Interviewer: The target is a GPP34 family phosphoprotein from Streptomycetaceae: MTLVIELRRGASTARTGRKSGPRPAAGVLERIVVDGELWAALETLGRHRLPTLADVDPYGETLLRGEAVDRMVRELEGSDLARLRGAESQAVSTLLAWGLRCRADRDLRIAFSGD

The starting nanobody, numbered sequentially along its chain, is: EVQLVESGGGLVQPGGSLRLSCAASGFSFNTFTNIGWVRRAPGKGEELVARYIRVIDTTYYADSVKGRFTISADISKNTAYLQMNSLRVEDTAVYYCARFFRYGPTSIDDAIWGQGTLVTVSS

A model of the two together, with the target as the first chain:
């Protein structure tokens, strides 16, 4: 199960039918691709402790900005992150870092794209 | 048992330097490390002096110490440091190492504190 996660700047662009192939979206600053390690991290930490990330649609689009990102950060702050290993730790550390950047710069948002 | 043990304080003349150390035990520094130094001067409240947030590789300094103090960490030794240069009388305080659970750059809430080490800057 592949999930693309992007740190983006600026207002979301509406997704409309495009004739050309994929293009880099304007405002994408960073991108990671995970293959199950986010979901594994939720199981390790407890999904009930991380409702914001647990609500990310694994098959569709989810956008976190503003208060939603702040909630994600608070939930992570309240979690025993030392229990994470390897790729789980890597994925969560990236999301925490991006969440902190969004807190400092309200023009940033985090986009999740499942398949 | 989680502990933070500070060392390196002492008496120093204005303009001098000291390096404080903070040895952590009962937990290991890792990618999520959020550690810093807070000082309490006589008759004053707590002031966050410096903080290191490893996940974003960012340091924060109080304006009063910027350019004079440098925070660092040695992950392999599980130890954080505060290099204090160009010391002034107003830097006289008890300095505490703290492990923070909140990632706000100025927040000192929700922390584990060391016992403190006294720094006295006097002629």
């Amino acid at each position: 199960m592949t999930l693309v996660i992007e740190l983006r700047r600026g207002a979301s662009t509406a997704r409309t039918g495009r004739k050309s192939g994929p293009r880099p979206a304007a405002g994408v600053l960073e991108r990671i691709v995970v293959d199950g390690e986010l979901w594994a991290a939720l199981e390790t930490l407890g999904r009930h402790r991380l409702p914001t990330l647990a609500d990310v649609d694994p098959y569709g689009e989810t956008l976190l900005r503003g208060e939603a990102v702040d909630r994600m950060v608070r939930e992570l702050e309240g979690s025993d992150l030392a229990r994470l290993r390897g790729a789980e730790s890597q994925a969560v550390s990236t999301l925490l870092a991006w969440g902190l950047r969004c807190r400092a710069d309200r023009d940033l948002r985090i986009a999740f794209s499942g398949d | 048992e989680v502990q933070l043990v500070e060392s390196g304080g002492g008496l120093v003349q204005p303009g001098g330097s000291l390096r404080l150390s903070c040895a952590a035990s009962g937990f290991s520094f890792n990618t999520f490390t959020n550690i810093g130094w807070v000082r309490r001067a006589p008759g004053k409240g707590e002031e966050l002096v410096a903080r290191y947030i490893r996940v974003i590789d960012t340091t924060y300094y109080a304006d009063s110490v910027k350019g004079r103090f440098t925070i660092s960490a040695d992950i392999s030794k599980n130890t954080a440091y505060l290099q204090m240069n160009s010391l002034r009388v107003e830097d006289t305080a008890v300095y505490y190492c703290a492990r923070f659970f909140r990632y706000g750059p100025t927040s000192i809430d929700d922390a584990i504190w060391g016992q403190g080490t006294l720094v006295t800057v006097s002629s």

Designer: All the structures and binding outcomes we discuss come from computation, and none from measurement.

Interviewer: The first trial is F101K, in the binder's CDR3 loop, where Phe101 only grazes target Glu77. What happens?

Designer: The variant is predicted to bind worse, so the starting design remains the parent, the one each mutation is made on. No reliable pose emerges. So faint a contact hardly explains the loss, though the ring may support the loop's shape.

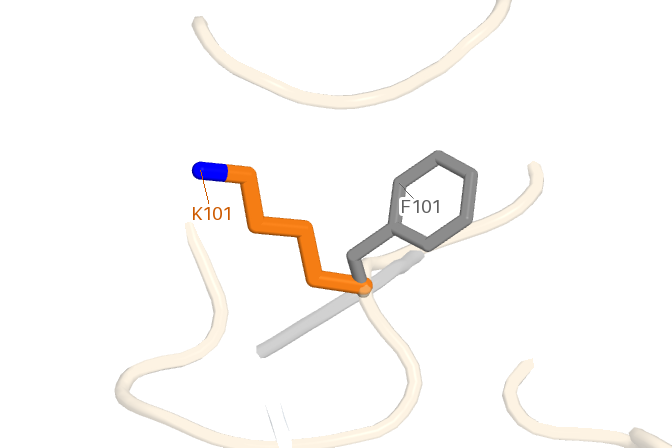
F101K laid onto the parent's pose, with the old side chain gray and the new one orange; target residues, blue in other close-ups, are too distant to draw. Each close-up shows one of several predicted models, with close polar atoms joined by dashes; a bond that most other predictions lack is treated as absent in the text.

Interviewer: Next door, binder Arg102 forms a salt bridge with target Glu77. What about R102G?

Designer: That is computed to be unfavorable, and the binder's placement becomes uncertain. Glycine removes the long, charged side chain and adds flexibility, and either could matter.

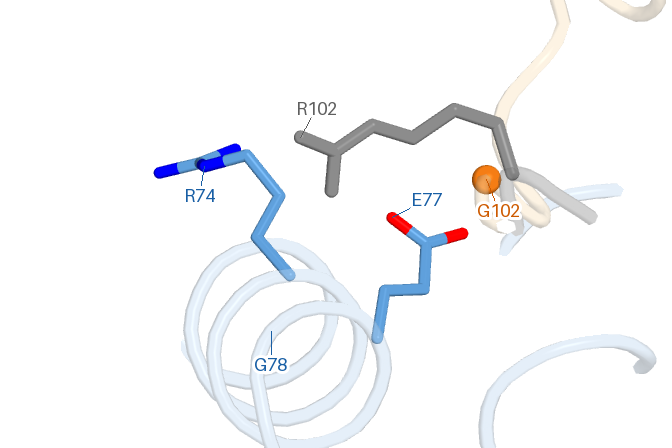
R102G laid onto the parent's pose, with target Arg74, Glu77 and Gly78.

Interviewer: In CDR1, binder Phe32 rests against target Leu81, Leu84, Val92, Ser93 and Leu96. How does F32L fare?

Designer: It is predicted to bind worse than the parent. Its contacts cannot be assigned, but leucine is smaller and lacks the flat ring, so it probably fills this largely hydrophobic patch less well.

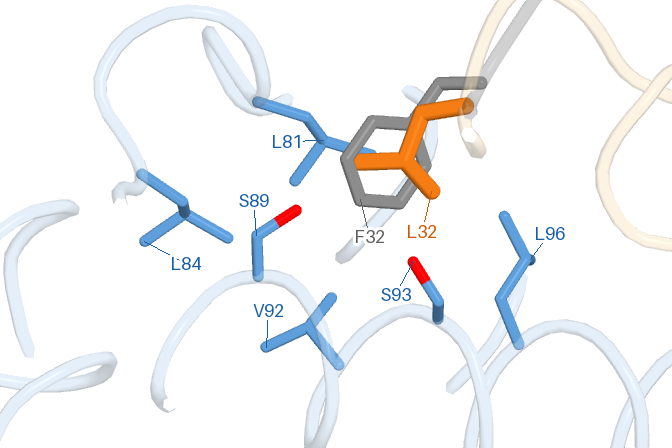
F32L with target Leu81, Leu84, Ser89, Val92, Ser93 and Leu96.

Interviewer: Tyr103 in CDR3 lies against target Glu77, Leu96 and Leu100, and has a backbone hydrogen bond with Glu77. What does Y103E do?

Designer: The mutation is computed to be unfavorable, leaving no dependable pose. The likely cost is trading a ring that covers the target's leucines for a charge that prefers water.

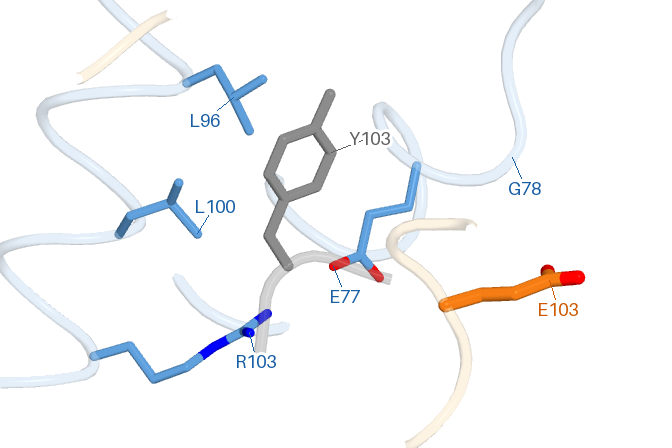
Y103E laid onto the parent's pose, with target Glu77, Gly78, Leu96, Leu100 and Arg103.

Interviewer: And F32N, replacing the binder's ring on the patch around target Leu81 and Val92?

Designer: With asparagine, the nanobody is predicted to bind worse. Where it sits is unclear, but a short polar amide would cover less of the patch and find few hydrogen-bond partners there.

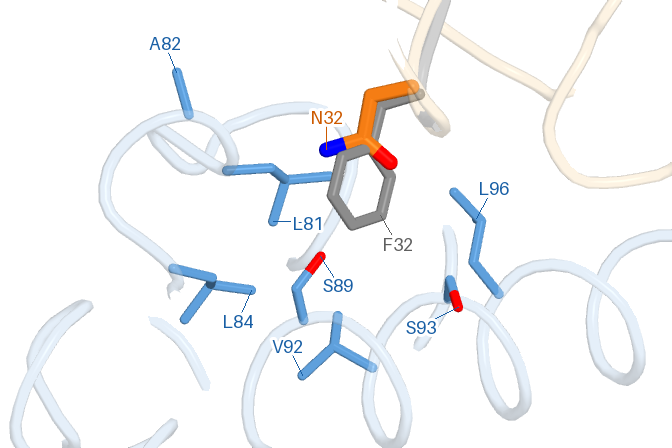
F32N laid onto the parent's pose, with target residues including Leu81, Leu84, Val92 and Leu96.

Interviewer: F32I puts a branched hydrophobic residue where Phe32 meets that same patch. What is the result?

Designer: It is computed to be unfavorable, with no trustworthy arrangement of the complex. Together with leucine, it suggests that being nonpolar is not enough at this position.

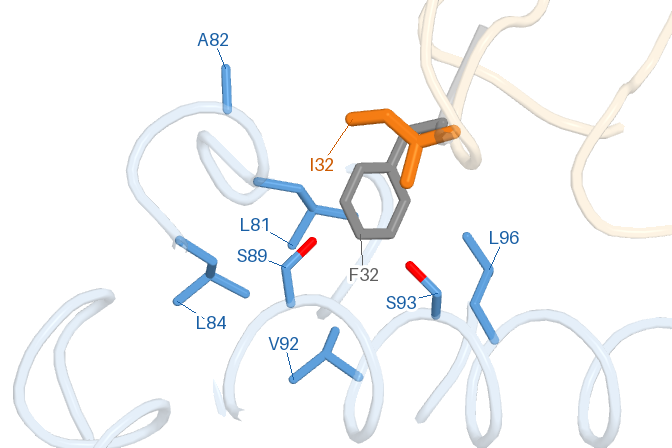
F32I among target residues including Leu81, Leu84, Val92 and Leu96.

Interviewer: R102Y swaps the binder's salt-bridge partner for target Glu77 for an aromatic residue. How does it compare?

Designer: This variant is predicted to bind worse than the parent, and its contacts are unresolved. Tyrosine retains bulk, so arginine's charge or flexible reach may be what is missing.

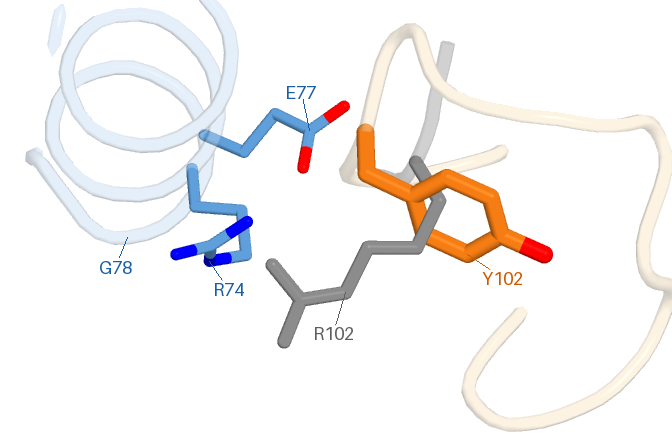
R102Y laid onto the parent's pose, with target Arg74, Glu77 and Gly78.

Interviewer: What about F32S, where the binder's phenylalanine lies among the target's leucines and Val92?

Designer: Serine is computed to be unfavorable. No clear pose results, and such a small polar side chain would presumably leave most of that surface uncovered.

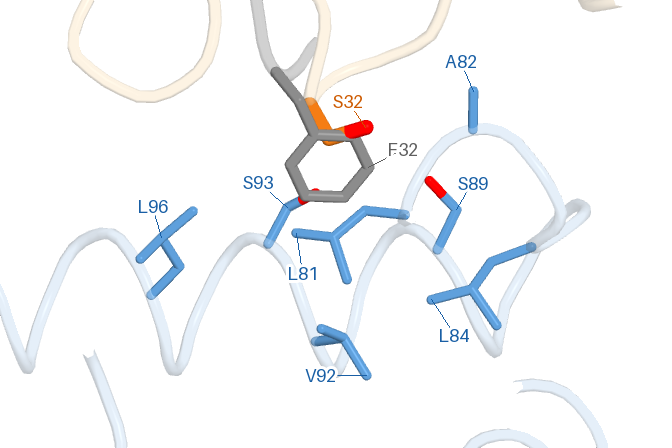
F32S with target residues including Leu81, Leu84, Val92 and Leu96.

Interviewer: In CDR2, binder Ile56 contacts target Ala97 and Leu100. What comes of I56L?

Designer: It is predicted to bind about as well as the parent, which keeps Ile56. Leucine touches the same target residues, suggesting that this stretch of helix accepts either branching pattern in a hydrophobic side chain of that size.

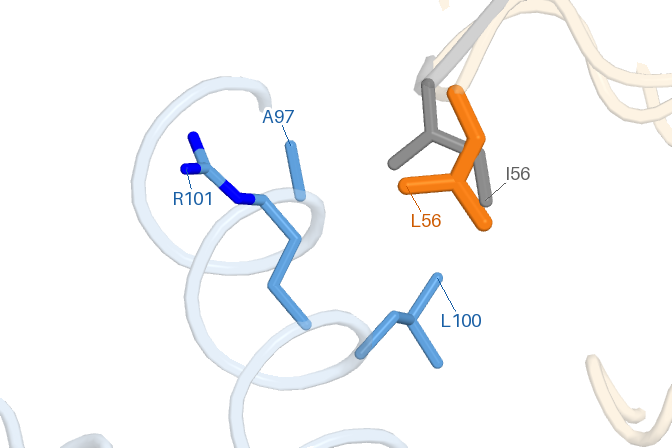
I56L with target Ala97, Leu100 and Arg101.

Interviewer: F32M offers a flexible chain in place of the ring that spans target Leu81, Leu84 and Leu96. What is the prediction?

Designer: The methionine variant is predicted to bind worse, without a convincing pose. Methionine can adapt its shape, but apparently cannot stand in for a broad, rigid aromatic face.

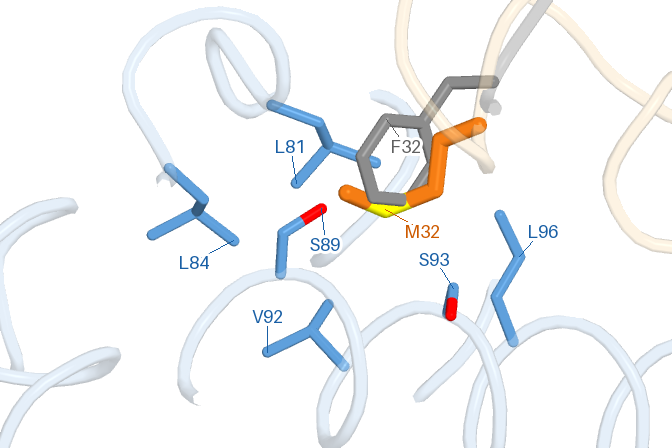
F32M with target Leu81, Leu84, Ser89, Val92, Ser93 and Leu96.

Interviewer: And R102H, at the binder arginine that pairs with target Glu77?

Designer: Histidine is computed to be unfavorable, and the binding geometry is uncertain. It is shorter than arginine and mostly uncharged at neutral pH, which again points to reach or charge.

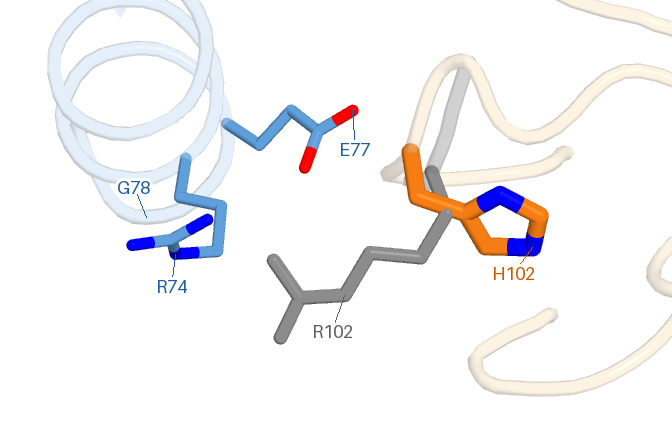
R102H laid onto the parent's pose, with target Arg74, Glu77 and Gly78.

Interviewer: Gly104 in CDR3 just brushes target Arg103. How does G104D do?

Designer: It is predicted to bind better and becomes the parent. Asp104 makes only light contact with target Glu77 and Arg103. Its negative charge may complement that arginine, or replacing glycine may steady the loop, but such slight contacts do not settle the reason.

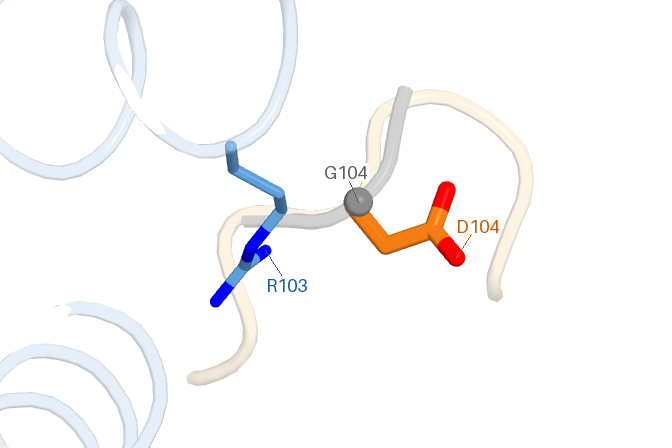
G104D with target Arg103.

Interviewer: In this parent, binder Phe32 sits against target Leu81, Val92, Ser93 and Leu96. What does F32V give?

Designer: A variant that is predicted to bind far worse, with no reliable placement. Valine is probably too short to span the patch, and like the other replacements it lacks the ring.

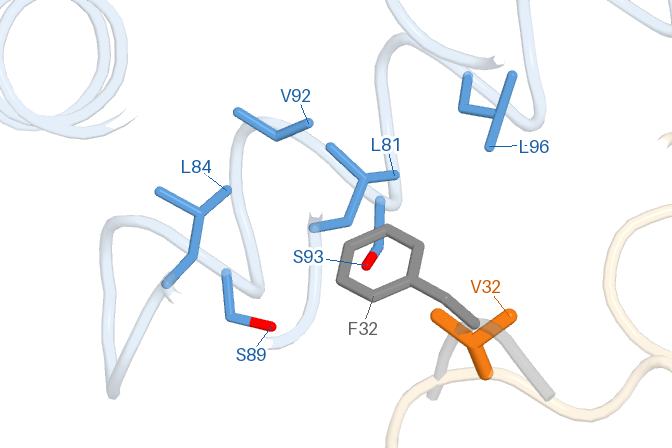
F32V with target Leu81, Leu84, Ser89, Val92, Ser93 and Leu96.

Interviewer: Binder Tyr103 still meets target Glu77, Leu96 and Leu100, with its backbone hydrogen bond to Glu77. What about Y103K?

Designer: That is computed to be strongly unfavorable, and its contacts cannot be read with confidence. Lysine could in principle pair with target Glu77, but both charges fare poorly here, so losing the aromatic packing is the likelier problem.

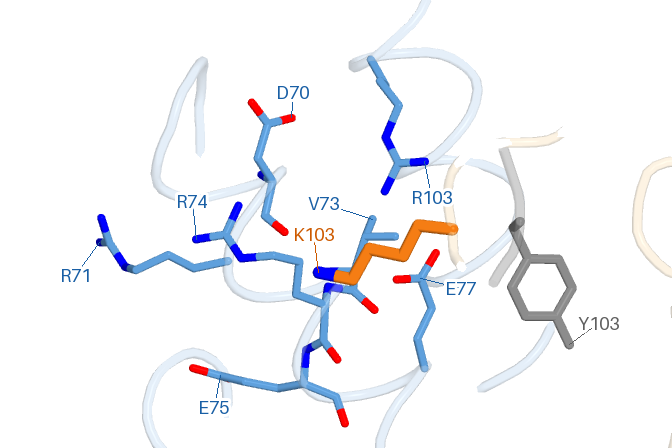
Y103K laid onto the parent's pose, with target residues including Asp70, Arg74, Glu77 and Arg103.

Interviewer: Binder Arg102 now only skims target Glu77. What happens with R102Y in this background?

Designer: Against the Asp104 parent, it is predicted to bind far worse, with no settled pose. The earlier salt bridge therefore seems an incomplete explanation. Arginine may also provide longer-range attraction or help organize CDR3.

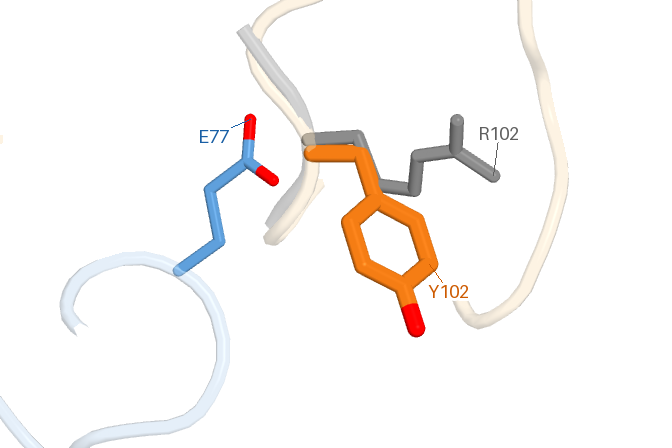
R102Y with target Glu77.

Interviewer: Tyr52 in CDR2 has no persistent contact with the target. How does Y52L fare?

Designer: The mutation is computed to be favorable and joins G104D in the parent. Leu52 has no persistent target contact either, so the interface does not explain the gain. An effect on how the binder's loops sit is possible.

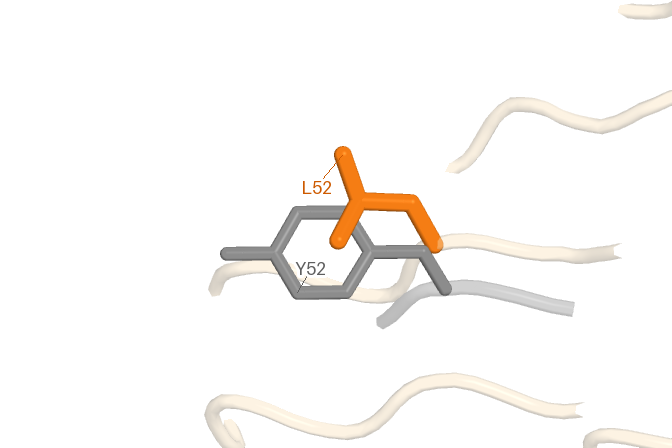
Y52L, with no target residue near enough to draw.

Interviewer: Thr31 in CDR1 lightly touches target Ser89 and Ser93. What does T31V do?

Designer: This variant is predicted to bind better, and the mutation is kept. Val31 packs against target Ser93. Valine has nearly threonine's shape, with a methyl replacing the hydroxyl, which may let it settle more closely on the helix.

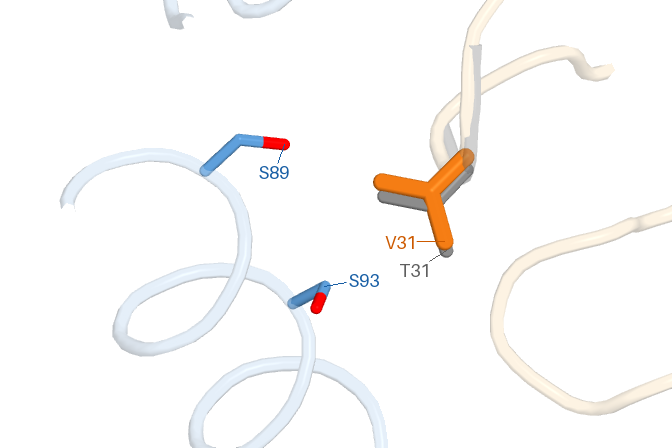
T31V with target Ser89 and Ser93.

Interviewer: Which design comes out best overall?

Designer: The one carrying T31V, Y52L and G104D. It is predicted to bind far better than the start, with moderate confidence in the modelled interface. Its sequence is: EVQLVESGGGLVQPGGSLRLSCAASGFSFNVFTNIGWVRRAPGKGEELVARLIRVIDTTYYADSVKGRFTISADISKNTAYLQMNSLRVEDTAVYYCARFFRYDPTSIDDAIWGQGTLVTVSS

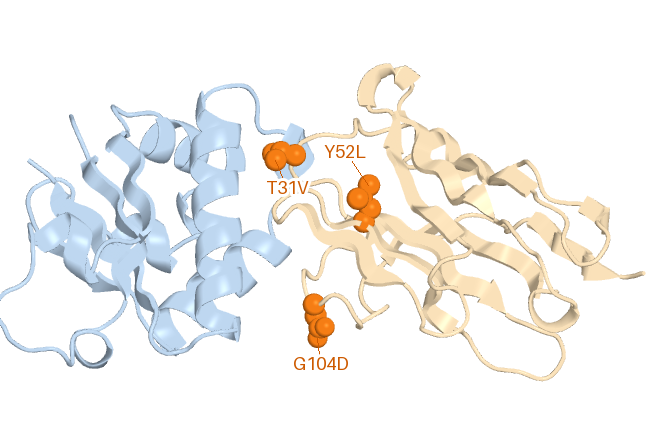
The final complex, with the target pale blue, the binder pale orange and the side chains that differ from the start as orange spheres.

Interviewer: So what does this target want from a binder?

Designer: The predictions favor aromatic anchors on a mostly helical, hydrophobic surface. In the final design, binder Phe32 covers target Leu81, Leu84, Ser89, Val92, Ser93 and Leu96. Binder Tyr103 lies against target Glu77, Leu96 and Leu100, with backbone hydrogen bonds to target Glu77 and Arg103.

Smaller hydrophobic binder residues flank them: Val31 on target Ser93, the unvaried Val55 on target Ser93 and Leu96, and Ile56 on target Ala97 and Leu100, where leucine serves about equally. The predictions also favor Arg102, Asp104 and Leu52 in the binder, although direct contacts explain these less well.

What they advise against in the binder is an aliphatic or small polar residue at 32, a charge of either sign at 103, lysine at 101, and glycine, tyrosine or histidine in place of Arg102.